User: How does this 78-residue minibinder sit on its target, a DUF4873 domain-containing protein from Nocardia?

Target: MSFGHGHENDHFDGYAGAAELTVGETPLRVEVTMRGFFHPADGRYQWYGRVVSDDLAELVGSRKSQVSIRTEHGSASATVWEPDLWGRYRIRGFGMPPFEISGIADEEN

Starting binder: SRFLKITFEADDGDQLILDINLDTLYVRIRNYDKKTGKTTTVYKNISEPIGFYELLDDVEEFLSKKDKVRVKVELRDN

The predicted pose of the binder on its target:
Amino acid sequence: MSFGHGHENDHFDGYAGAAELTVGETPLRVEVTMRGFFHPADGRYQWYGRVVSDDLAELVGSRKSQVSIRTEHGSASATVWEPDLWGRYRIRGFGMPPFEISGIADEEN
Amino acid sequence: SRFLKITFEADDGDQLILDINLDTLYVRIRNYDKKTGKTTTVYKNISEPIGFYELLDDVEEFLSKKDKVRVKVELRDN
């Protein structure tokens, strides 16, 4: 159930699926769920999500870590940080995300 | 400082508790598991848009796992 949108018009900028997360020089295969939005006052696209990985805790622990993330749609720099309430790591980024941005005016016929 | 405390109490005894500092917009989020007695705590700064959306996502995920939830809201001064 999505905030502010119905199911039949549930097109959000985002990505859910497999990704490669690189921490330092170590690539990891992870599962991610990400969303993004354009912040008018900041003038930048912002995006965030959650990362599920068996191996990420050993590389990051509780440290805020700069990472690279790659999906089938693109790559971006990001930060991962402390687990959420359910043990998944959070990921945040600014600017071009590692997924397609389809604007609302992208001909939603 | 003034705090807004919001408690989501499910009928199974689990609780999600938000302590929102209304001056700083820092939020302490506690997830209480009645079965184990364990509380998991995270902090967020909801003056940042990403922090606010992450808070909403956390609340939605808690609620999605519950049948009935009571909500208590309290305004407190420090």
């Amino acid at each position: 159930m999505s905030f502010g949108h119905g199911h039949e018009n549930d097109h959000f900028d985002g990505y859910a699926g497999a990704a490669e997360l690189t921490v330092g020089e170590t690539p990891l295969r992870v599962e991610v769920t990400m969303r993004g939005f354009f912040h008018p006052a900041d003038g930048r696209y912002q995006w965030y999500g959650r990362v599920v990985s068996d191996d990420l805790a050993e590389l990051v622990g509780s440290r805020k870590s700069q990472v690279s993330i790659r999906t089938e749609h693109g790559s971006a720099s990001a930060t991962v940080w402390e687990p959420d309430l359910w043990g998944r790591y959070r990921i945040r980024g600014f600017g071009m995300p590692p997924f397609e941005i389809s604007g609302i005016a992208d001909e939603e016929n | 400082s003034r705090f807004l405390k919001i408690t989501f109490e499910a009928d199974d005894g689990d609780q999600l508790i938000l302590d929102i500092n209304l001056d700083t917009l820092y939020v302490r989020i506690r997830n209480y598991d009645k079965k184990t007695g364990k509380t998991t705590t995270v902090y967020k700064n909801i003056s940042e848009p990403i922090g606010f959306y992450e808070l909403l996502d956390d609340v939605e995920e808690f609620l999605s796992k519950k049948d009935k939830v009571r909500v208590k809201v309290e305004l407190r001064d420090n």

Model: All structures and binding effects here are a model's predictions, not measurements. The binder's helix lies across the target's strands. Its Pro49, Ile50 and Tyr53 cover a patch around target Phe37 and Tyr48, while its Glu54, Asp58 and Glu61 pair with target arginines. Binder strands 3 and 4 touch Leu85 in a target loop.

User: How does predicted affinity change with N31S in strand 3 and E61Q in the helix?

Model: It falls. Ser31 still touches target Leu85, but neutral Gln61 loses the glutamate's salt bridges to target Arg50 and Arg88. That lost charge is a plausible cause, though the mutations aren't separated.

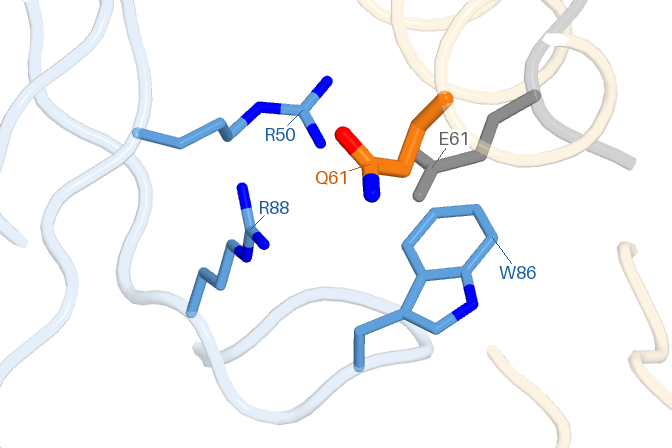
E61Q beside target Arg50, Trp86 and Arg88, with the old side chain gray, the new one orange and target residues blue. Here and below, any dashes link polar atoms that lie close in one sampled model; some don't hold up in repeat predictions, and the text doesn't count them.

User: Does combining I29V in strand 3 with G51R and D58K in the helix improve affinity?

Model: No, predicted affinity drops sharply, with no reliable binding arrangement. Ile29 touches target Leu85, and Gly51 only grazes target Arg92. Asp58 pairs with target Arg50 and Arg90, so lysine there probably turns attraction into repulsion. Arg51 adds further positive charge.

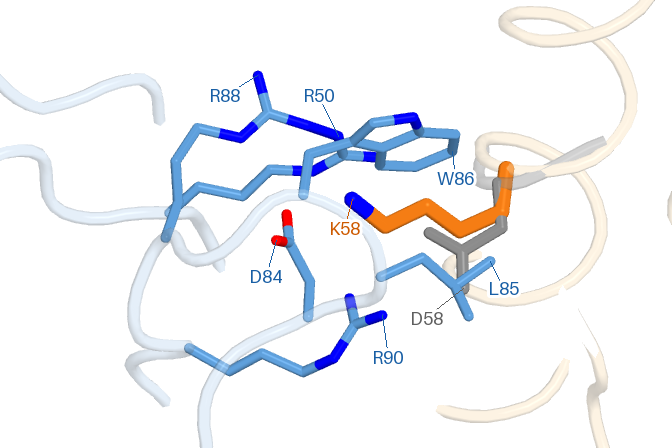
D58K laid onto the baseline's pose, with target Arg50, Trp86 and Arg90.

User: E54Q with D57G, both in the helix: keep or toss?

Model: Toss; predicted binding is far worse, and the model can't place the binder with confidence. The mutations remove Glu54's salt bridge to target Arg92 and Asp57's hydrogen bond to target Tyr48. Glycine may also loosen the helix.

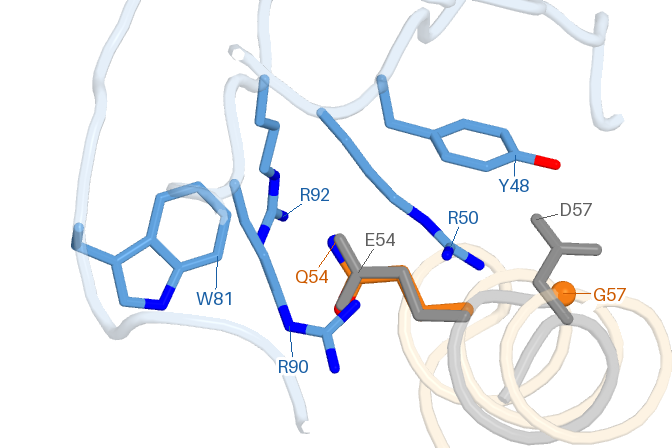
E54Q and D57G with target Tyr48, Arg50, Arg90 and Arg92.

User: Should the variant with E48P in a loop and E54K bind worse than the baseline?

Model: Yes, much worse in the prediction, with no dependable pose. Binder Glu48 has no steady contact to lose, although proline could constrain its loop. The likelier problem is a positive lysine replacing the acid that pairs with target Arg92.

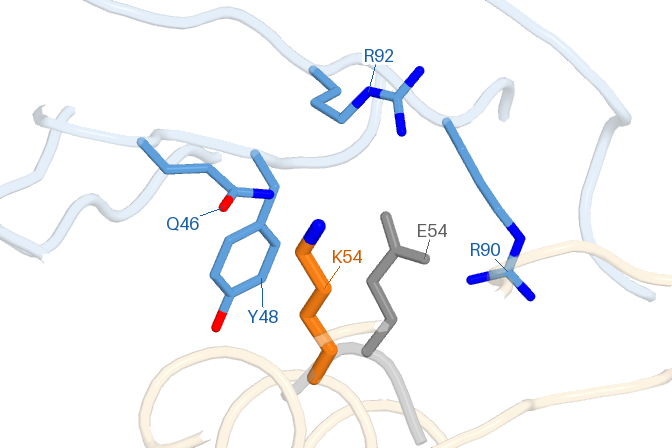
E54K with target Tyr48, Arg90 and Arg92.

User: How does the variant with Y43M in strand 4 and I50V in the helix compare?

Model: It is predicted to bind more tightly and becomes the baseline. Tyr43 only brushes target Glu82, and Met43 makes no lasting contact. The smaller Val50 keeps isoleucine's contacts with target Phe37, Gln46, Tyr48 and Arg92. Binder Glu60 gains a salt bridge to target Arg35, while Asp57 loses its hydrogen bond. Neither mutation can be credited alone.

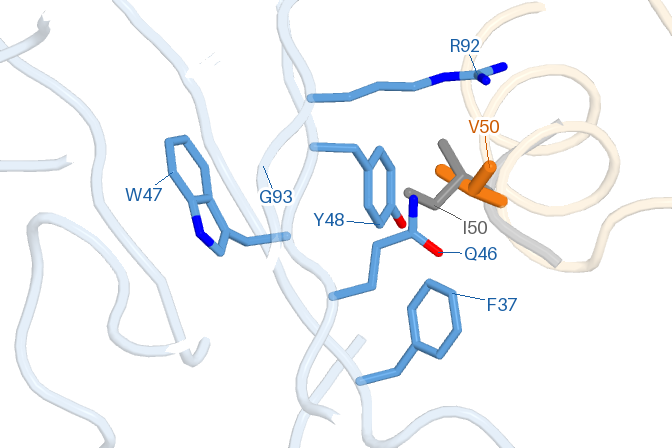
I50V among target Phe37, Gln46, Tyr48 and Arg92.

User: What do E54V and D58F do to predicted affinity?

Model: It falls steeply, and no convincing complex emerges. Hydrophobic side chains might seem suited to nearby target Tyr48, Leu85 and Trp86, but they can't replace the acids' salt bridges to target Arg50, Arg90 and Arg92.

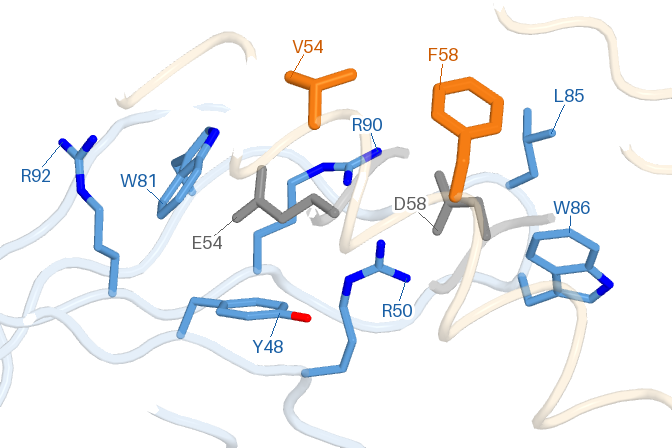
D58F and E54V with target Tyr48, Arg50, Trp86, Arg90 and Arg92.

User: Does affinity improve with N31K, plus K65S in the helix and D77N in strand 5?

Model: Yes, predicted affinity improves, and all three carry forward. Asn31 touches target Leu85, whereas the longer Lys31 also reaches target Trp86, which may help. Ser65 gives up a glancing contact with that tryptophan, position 77 has no steady contact either way, and Glu60's salt bridge disappears.

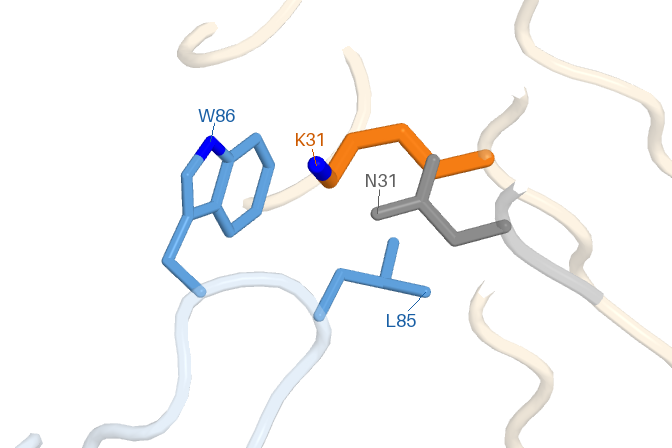
N31K beside target Leu85 and Trp86.

User: Keep or toss L16E in strand 2 with Y53R in the helix?

Model: Toss; modelled binding worsens greatly. Arg53 still meets target Phe37 and Tyr48, but lacks tyrosine's ring, and Glu16 loses leucine's faint contact with target Leu85. The binder shifts, pulling Ile29 and Lys31 off the target loop and bringing Lys31 near the like-charged target Arg50.

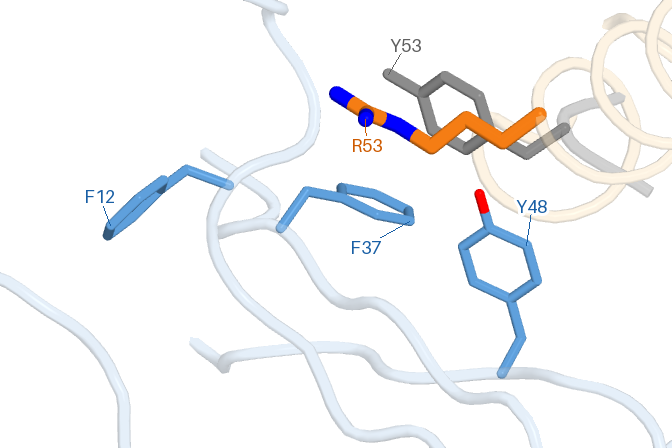
Y53R with target Phe12, Phe37 and Tyr48.

User: Should Y53R combined with L16F and V50P bind worse than the baseline?

Model: Yes, it is predicted to be worse, though less severely than the previous variant. Phe16 gains contact with target Leu85 and Trp86, and Arg53 stays against target Phe37 and Tyr48. But Pro50 keeps only Tyr48 of valine's partners, and binder Glu54 loses target Arg92. New contacts from binder Glu48 and Pro49 apparently don't compensate.

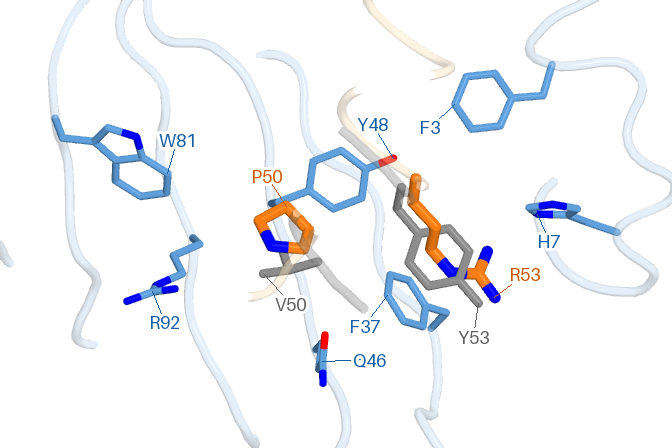
V50P and Y53R with target Phe37, Gln46, Tyr48 and Arg92.

User: How does the variant with K44E in strand 4 and F62I in the helix compare?

Model: It is expected to bind far more weakly, with no trustworthy pose. Lys44 sits near target Arg90 and Arg92, so an acid looks sensible on charge alone. Phe62 rests against target Trp86, and losing that aromatic pairing may be the cost, though either mutation could be responsible.

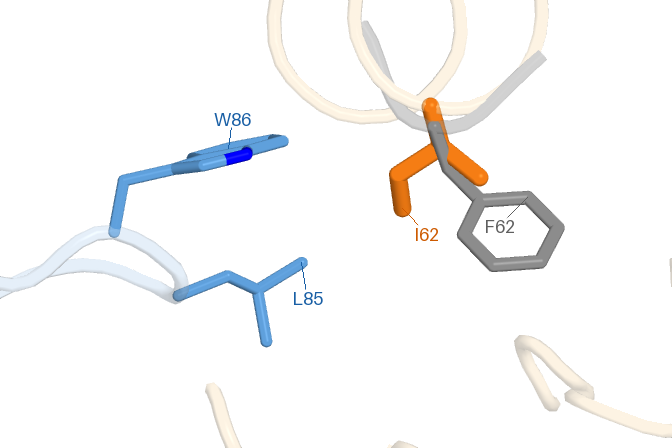
F62I beside target Leu85 and Trp86.

User: How does predicted affinity respond to T40V in strand 4 with D58A?

Model: It plunges, leaving the binder's placement uncertain. Valine is similar in size to Thr40, which touches target Leu85. Alanine removes Asp58's pairing with target Arg50 and Arg90 without adding bulk or positive charge, suggesting that the acid itself matters.

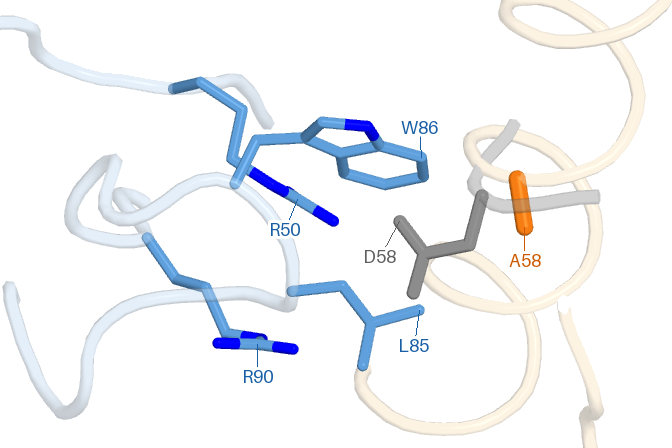
D58A with target Arg50, Leu85, Trp86 and Arg90.

User: Does restoring two starting residues, through K31N and V50I, improve affinity?

Model: No, predicted affinity drops a long way. Asn31 keeps target Leu85 but loses Trp86, while Ile50 has the same partners as valine. At least one of Lys31 and Val50 seems important, but this modest contact change hardly explains so large a drop.

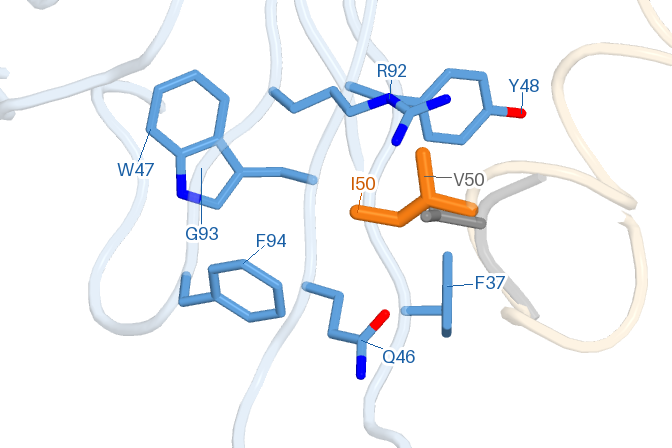
V50I among target Phe37, Gln46, Tyr48 and Arg92.

User: E61R with F62I: keep or toss?

Model: Toss; computed binding is much worse. Both new side chains still touch target Trp86, but Arg61 trades salt bridges to target Arg50 and Arg88 for likely repulsion from Arg88. Binder Asp58 also slips off target Leu85. F62I appears in an earlier steep loss too, so the charge reversal may not act alone.

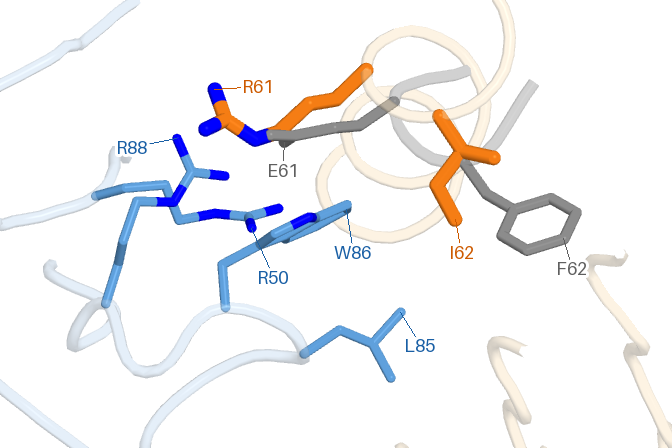
E61R and F62I with target Arg50, Leu85, Trp86 and Arg88.

User: Should K44I with F52L in the helix bind worse than the baseline?

Model: No, it should bind better, according to the prediction, and it becomes the baseline. Ile44 removes a positive charge near target Arg90 and Arg92 and lies against Arg90 instead. Binder Glu54 gains a backbone hydrogen bond with target Arg50. Position 52 has no steady contact before or after, making K44I the likelier contributor.

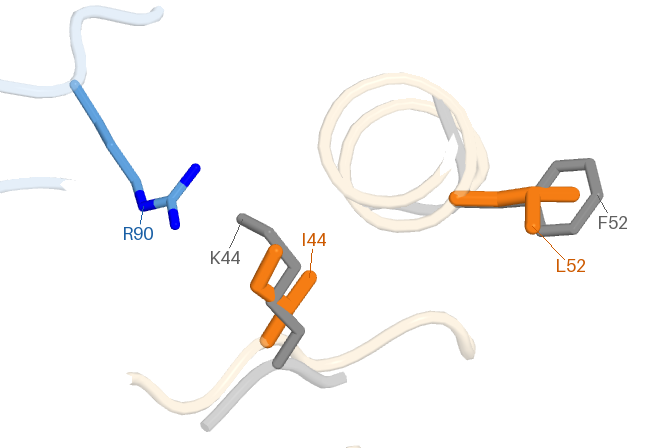
K44I and F52L with target Arg90.

User: How does the variant with I29E, Y53W and E60S compare?

Model: Predicted binding is about the same, so the baseline stays. Trp53 preserves aromatic contact with target Phe37 and Tyr48, Glu29 still touches target Leu85, and Ser60 gives up only a marginal contact with target Phe3. All three seem tolerated, though opposing effects could cancel.

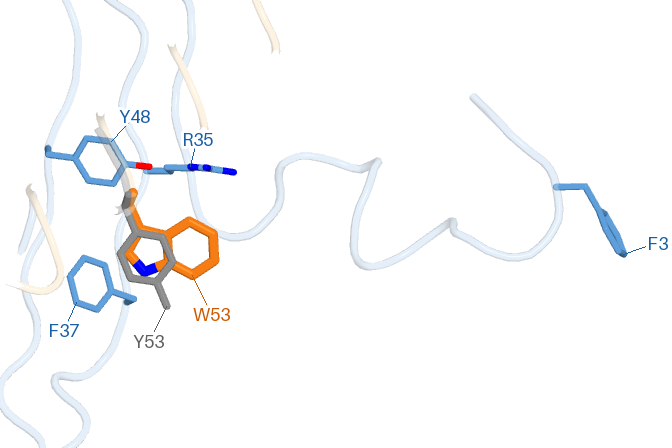
Y53W with target Phe3, Arg35, Phe37 and Tyr48.

User: What happens to predicted affinity with E48Q, D57S and D58L?

Model: It falls heavily, and the model finds no credible pose. In this baseline, binder Glu48 pairs with target Arg92, Asp57 with target Arg35 and Tyr48, and Asp58 with target Arg50 and Arg90. Neutralizing all three probably removes much of the attraction to this positive surface.

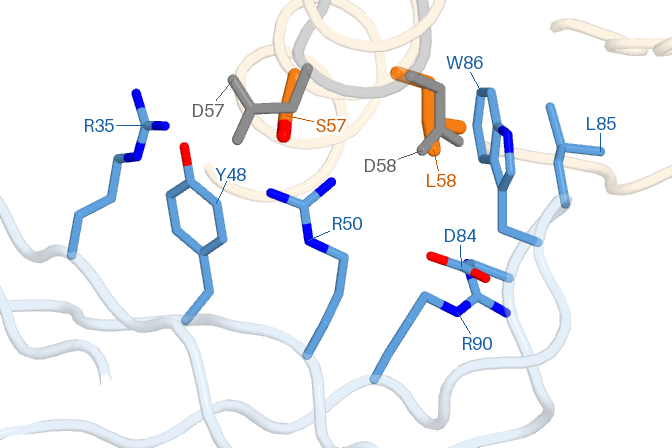
D58L and D57S with target Arg35, Tyr48, Arg50 and Arg90.

User: Which design comes out best?

Model: The one carrying N31K, Y43M, K44I, I50V, F52L, K65S and D77N. It is predicted to bind far better than the start, with a confidently modelled interface.

Final binder: SRFLKITFEADDGDQLILDINLDTLYVRIRKYDKKTGKTTTVMINISEPVGLYELLDDVEEFLSSKDKVRVKVELRNN

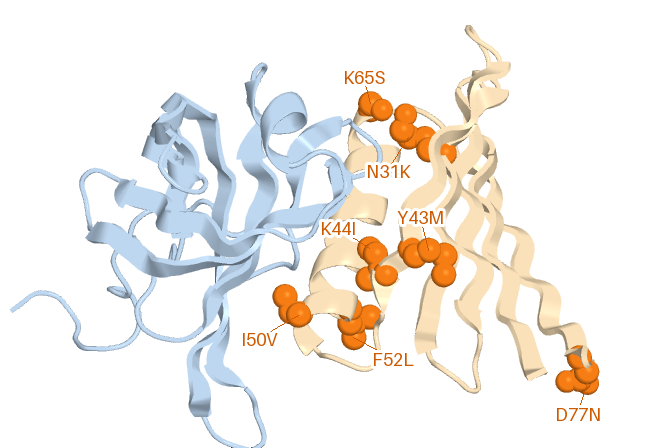
The final complex, with the target pale blue, the binder pale orange and side chains that differ from the start as orange spheres.

User: What does this target want from a binder?

Model: The predictions favor an acidic helix face against the target's arginines: Glu54 for Arg92, Asp58 for Arg50 and Arg90, and Glu61 for Arg88. Binder Glu48 and Asp57 add pairings with target Arg92 and Arg35.

They also favor nonpolar contact on either side. Target Phe37 and Tyr48 suit binder Pro49, a compact Val50 and an aromatic ring at 53. Target Leu85 and Trp86 suit the long chain of binder Lys31 and the ring of Phe62, supported by positions 29, 40 and 42. Beside target Arg90, the favored binder residue is an uncharged Ile44.

The changes to avoid are neutralizing or reversing the acids at 54, 58 and 61, putting arginine at 53, and replacing Phe62 with isoleucine. Every variant with one of these is predicted to bind worse, although each carries other mutations too, so individual effects remain inferences.